Side-chain replacements in a minibinder for a thioredoxin family protein

The starting design is a helical minibinder of 90 residues, modelled against a thioredoxin family protein from Bacillota. All structures here are computed, and every stated effect on binding comes from calculation rather than experiment.

Target sequence: MRYFAKDENIKKLIHANRVVIMQFGNNSCAPCAAVMAKLEAWRKKHSEVPMYYIPVEEFPNLSAQHGIFSIPAVCLYIDGKCALKIAGYFSLEEFLKKTERYLSIMQNQ

Starting binder sequence: MDFKEIASSLSQEEIAELYLVFRELRKVYKSNKKEEAKKKAKKLVKKLFSGNSKLEKIALSLLNYFVKNGGEDGFLKVEIAFHSYLIDKN

The binder lays its second helix against the target helix carrying K98, R101, Y102, I105 and M106. Binder A16, L20, V21 and E24 pack there, while E13 and E17 form salt bridges with target K98 and R101. Alongside, binder Y19 and H83 hydrogen bond to target D79, and the binder's tail rests on target K81. Each candidate is made from, and compared with, the best design so far, called the reference. All replacements are in the binder.

What happens when Y19F and E24Q are made together in the second helix?

Prediction: The pair is expected to reduce affinity sharply. In the reference, binder Y19 packs and hydrogen bonds with target D79, and E24 lies against target I105. The candidate has no reliable docked position, so its contacts are unknown. Phenylalanine lacks the hydroxyl that suits an aspartate partner, a plausible cost, but neither replacement is tested alone.

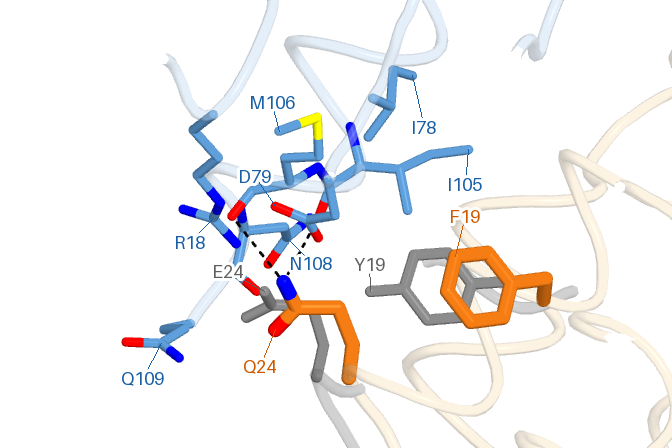
Y19F and E24Q near target D79 and I105, with old side chains in gray, new ones in orange and target residues in blue. Each close-up shows one of several predicted models, with close polar atoms joined by dashes; the discussion ignores those that don't recur across predictions.

How does E13M, early in the same helix, affect binding?

Prediction: It is predicted to be strongly deleterious. Binder E13 packs against target L84 and K98, pairs with the K98 charge, and hydrogen bonds through its backbone to target Y102. With methionine, the model finds no dependable arrangement. Losing the acidic group may be responsible.

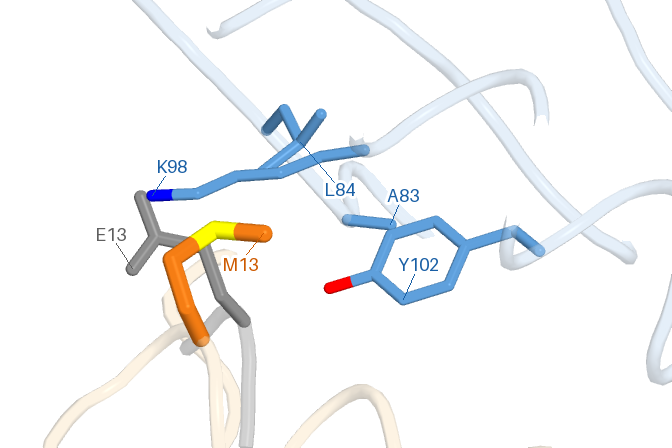
E13M with target L84, K98 and Y102.

What about E13L combined with K89Q in the tail?

Prediction: The modelled interaction gets much weaker. Binder K89 only grazes target Q65, while leucine, like methionine, removes the charge facing target K98. Again the placement is uncertain. The previous candidate makes position 13 the likelier cause, though K89Q may contribute.

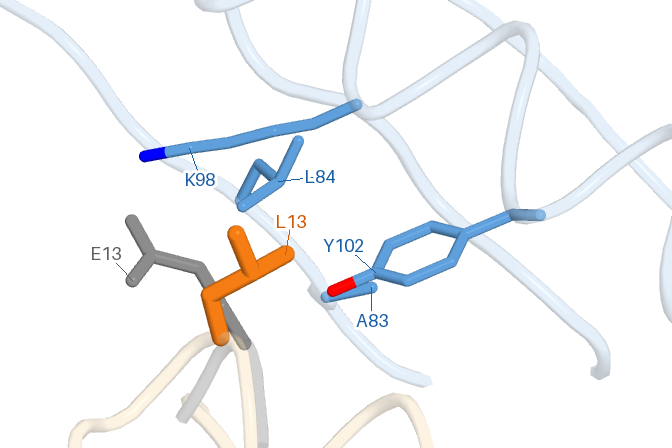
E13L with target L84, K98 and Y102.

What follows from L48E in the third helix?

Prediction: This replacement is expected to enhance affinity. Binder L48 holds target R101 through a backbone hydrogen bond. Glutamate keeps that bond and adds a salt bridge to the same arginine, which probably outweighs the packing that binder E17 loses there. L48E enters the reference.

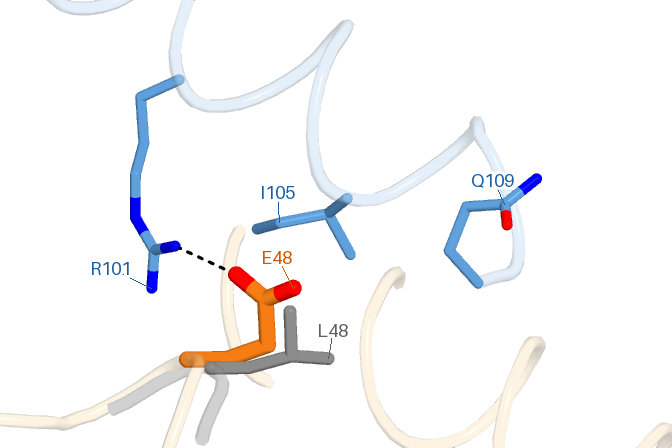
L48E with target R101, I105 and Q109.

How does the design respond to E17I, in the second helix?

Prediction: E17I is predicted to diminish binding greatly. Binder E17 forms a salt bridge with target R101 and packs against target Y102. Isoleucine touches both but cannot pair with a charge, and binder E24 also loses contact with target M106. Nonpolar packing appears to be a poor substitute for glutamate here.

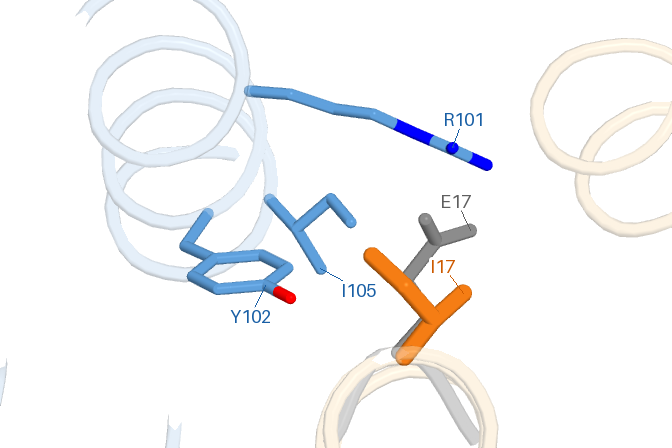
E17I with target R101, Y102 and I105.

What does the neighbouring replacement A16V do?

Prediction: The modelled interaction gets stronger. Binder A16 touches target Y102, and valine keeps that contact while reaching target A83, suggesting room for a slightly larger nonpolar group. Elsewhere, binder Q12 gains a hydrogen bond to the backbone of target C82, and binder D88 leaves target K81. A16V is carried forward.

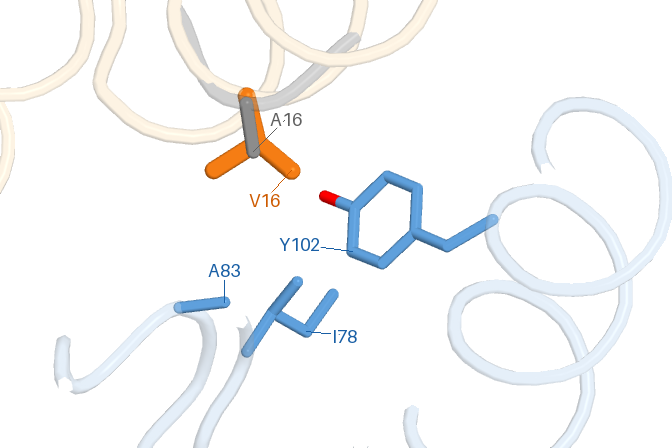
A16V with target I78, A83 and Y102.

What is the effect of E17D?

Prediction: A large reduction in affinity is expected. Aspartate preserves the salt bridge with target R101 but, being one carbon shorter, loses the packing against target Y102. Together with E17I, this suggests that binder position 17 needs both charge and reach.

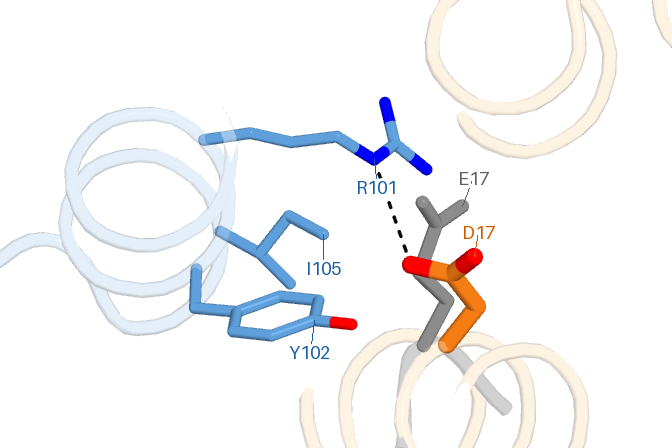
E17D with target R101, Y102 and I105.

How do E13Q, V21A and E24D fare together along the second helix?

Prediction: The combination is predicted to be highly deleterious. In the reference, binder E13 pairs with target K98, V21 packs against target I105, and E24 against target I105 and N108. The candidate neutralizes the first side chain and shortens the others, and it cannot be placed reliably. Any of these changes could be the cause.

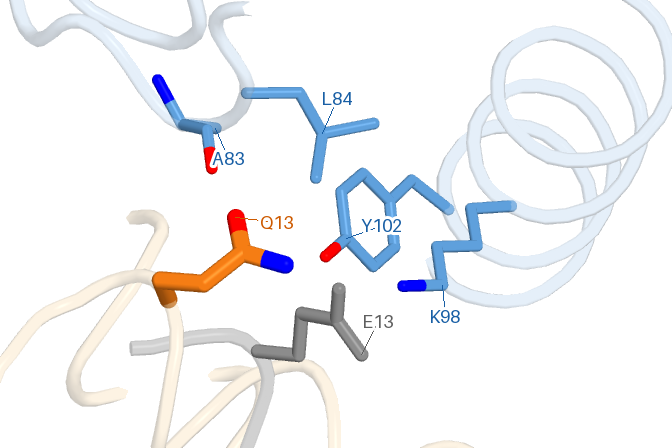
E13Q with target L84, K98 and Y102.

What results from E13D together with E56S in the fourth helix?

Prediction: The pair is predicted to boost binding. Binder D13 gives up the glutamate's contacts with target K98 and instead packs and hydrogen bonds with target Y102, while binder E17 gains packing against target I105. Position 56 has no lasting target contact before or after, so E13D is the likelier contributor, though it is not isolated. The K98 salt bridge seems dispensable when a short acidic side chain can engage the tyrosine. Both replacements join the reference.

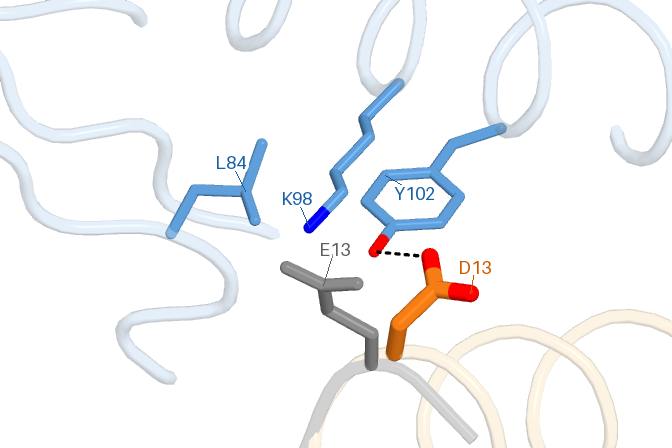
E13D with target L84, K98 and Y102.

Where do L20A and E24K, both in the second helix, lead?

Prediction: Modelled binding becomes far weaker. Binder L20 sits among target I78, Y102, I105 and M106, and E24 now pairs with target R18 as well as touching I105. Alanine would leave much of that hydrophobic patch uncovered, and lysine would bring positive charge toward the arginine. With no trustworthy model of the complex, these effects cannot be separated.

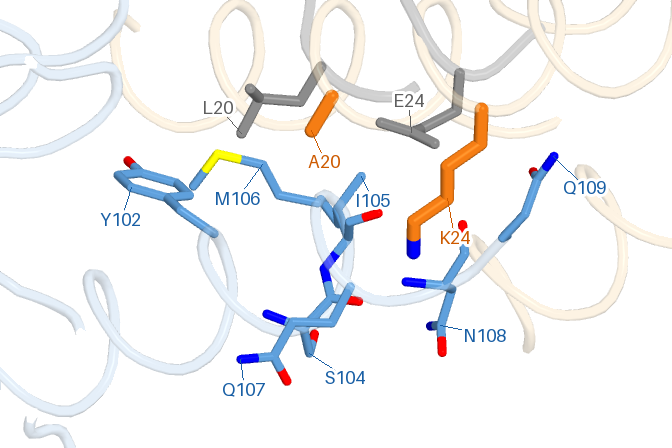
L20A and E24K laid onto the earlier design's pose, with target Y102, I105, M106 and N108.

What happens with Q12M, R23V and E48R?

Prediction: Affinity is expected to fall steeply. In the reference, binder Q12 hydrogen bonds to the backbone of target C82, R23 packs against the like-charged target R18, and E48 engages target R101 and I105. The candidate has no convincing docked position. Turning the salt bridge with R101 into repulsion is a reasonable suspect, but the other replacements may share the cost.

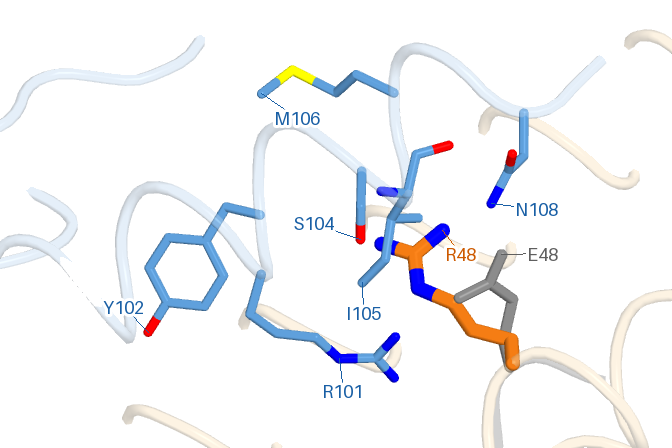
E48R laid onto the earlier design's pose, with target R101, I105 and N108.

How do Q12L and K27R, at opposite ends of the second helix, compare with the reference?

Prediction: They are predicted to diminish binding. Leucine at binder position 12 cannot make the glutamine's hydrogen bond to the backbone of target C82 and only brushes target A83. Binder K27 lies near target R18, whereas R27 just skims target N108 and Q109. The lost hydrogen bond may explain the decline, though the pair is only tested together.

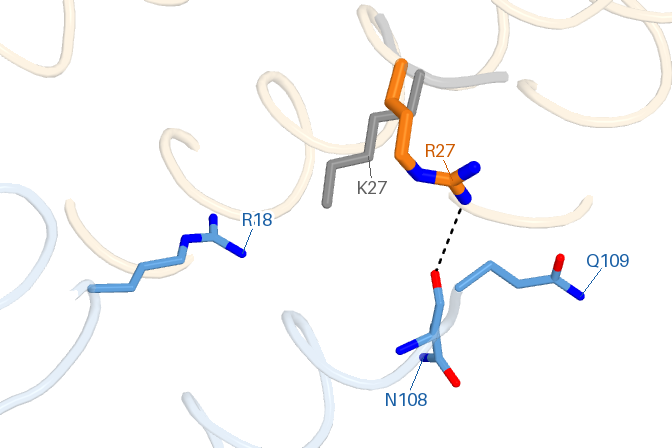
K27R with target R18, N108 and Q109.

What does F49E do in the third helix?

Prediction: It is predicted to be severely deleterious. Binder F49 hardly touches target R101, and glutamate makes no persistent target contact. However, binder E48 loses its backbone hydrogen bond to R101. The phenylalanine may support the binder's own fold and so position its neighbour.

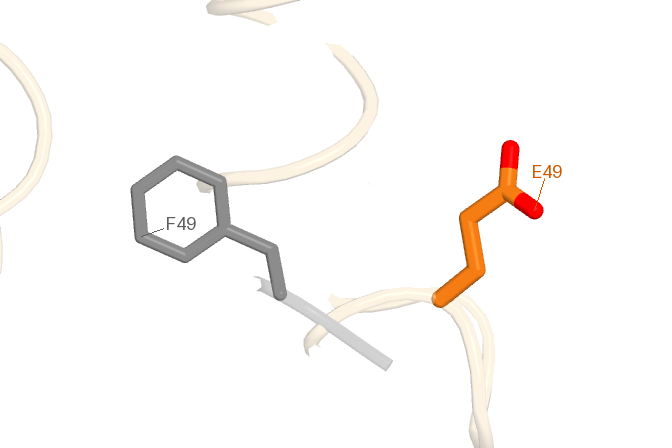
F49E, with the old binder laid onto the new pose and no target residue close enough to draw.

What is the combined effect of E24Q, E48I and, in the tail, L86V?

Prediction: The three are expected to enhance affinity. Binder Q24 trades contacts with target R18 and I105 for packing against target M106 and a hydrogen bond to the backbone of N108. Binder I48 gives up the salt bridge to target R101, keeps the backbone bond and I105 packing, and reaches target N108. Binder V86 still packs against target K81 and adds a backbone hydrogen bond to it.

Elsewhere, binder L44 and K47 meet target N108, and D88 bonds to the backbone of target C82. Binder Q12, V16 and L20 lose contacts with target C82, A83 and I78, respectively. The new contacts around N108 may outweigh these losses, but no single replacement can be credited. E24Q also appeared with Y19F, so its acceptance here points toward Y19F as the earlier problem, although the background differs. All three are kept.

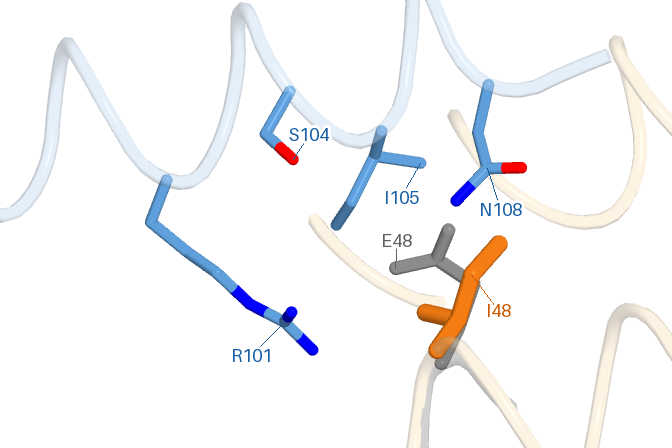
E48I with target R101, S104, I105 and N108.

How does F49E behave in this new reference?

Prediction: The modelled interaction again gets much weaker. The faint contact with target R101 disappears. Binder V16 regains target A83, but binder L44 and K47 leave target N108, and R23 stops packing against target R18. Such scattered changes fit an indirect, structural role for F49.

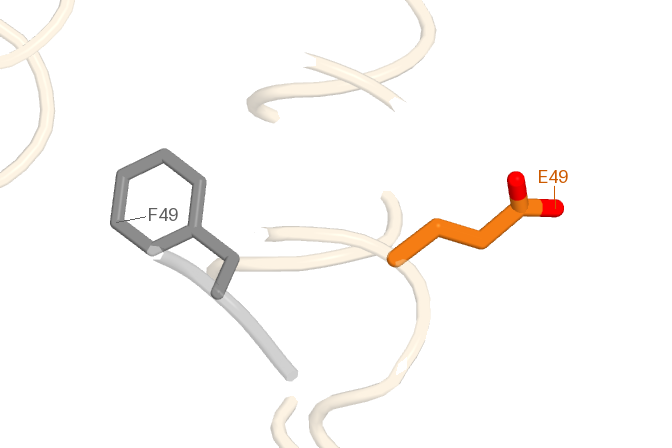
F49E in the new background, with the old binder laid onto the new pose and no target residue close enough to draw.

What does Y29F change, late in the second helix?

Prediction: It is predicted to be essentially neutral. Neither side chain has a sustained target contact, so the hydroxyl appears to matter little to the interface. The reference keeps Y29.

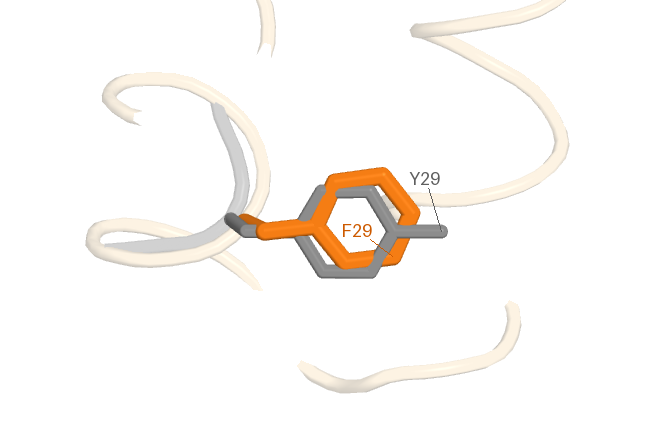
Y29F, with no target residue close enough to draw.

The best design overall carries E13D, A16V, E24Q, L48I, E56S and L86V. It is predicted to bind far better than the starting design, and its interface is modelled with confidence.

Final binder sequence: MDFKEIASSLSQDEIVELYLVFRQLRKVYKSNKKEEAKKKAKKLVKKIFSGNSKLSKIALSLLNYFVKNGGEDGFLKVEIAFHSYVIDKN

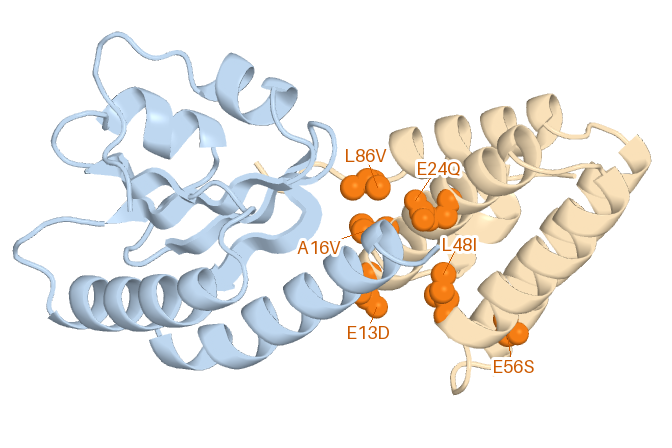
The whole final complex, with the target in pale blue, the binder in pale orange and side chains that differ from the start as orange spheres.

The predictions favor a binder that covers target Y102, I105 and M106 with nonpolar side chains, here V16, L20 and I48, and surrounds them with well-matched polar groups. Binder position 17 does best with glutamate, which reaches both target R101 and Y102. Position 13 favors an acidic residue, with aspartate engaging Y102 in the best design. Position 48 can either pair with target R101 as glutamate or pack toward target N108 as isoleucine, keeping its backbone bond in both cases. On evidence from combined replacements, the models also favor glutamines at binder positions 12 and 24 for bonding to the target backbone, Y19 facing target D79, and a tail lying along target K81 and C82.

The predictions argue against removing the charge at binder position 13 or 17, shortening E17, or replacing F49 with glutamate despite its slight direct contact. Less certainly, they also argue against shrinking L20 or placing positive charges at binder positions 24 and 48, near target R18 and R101.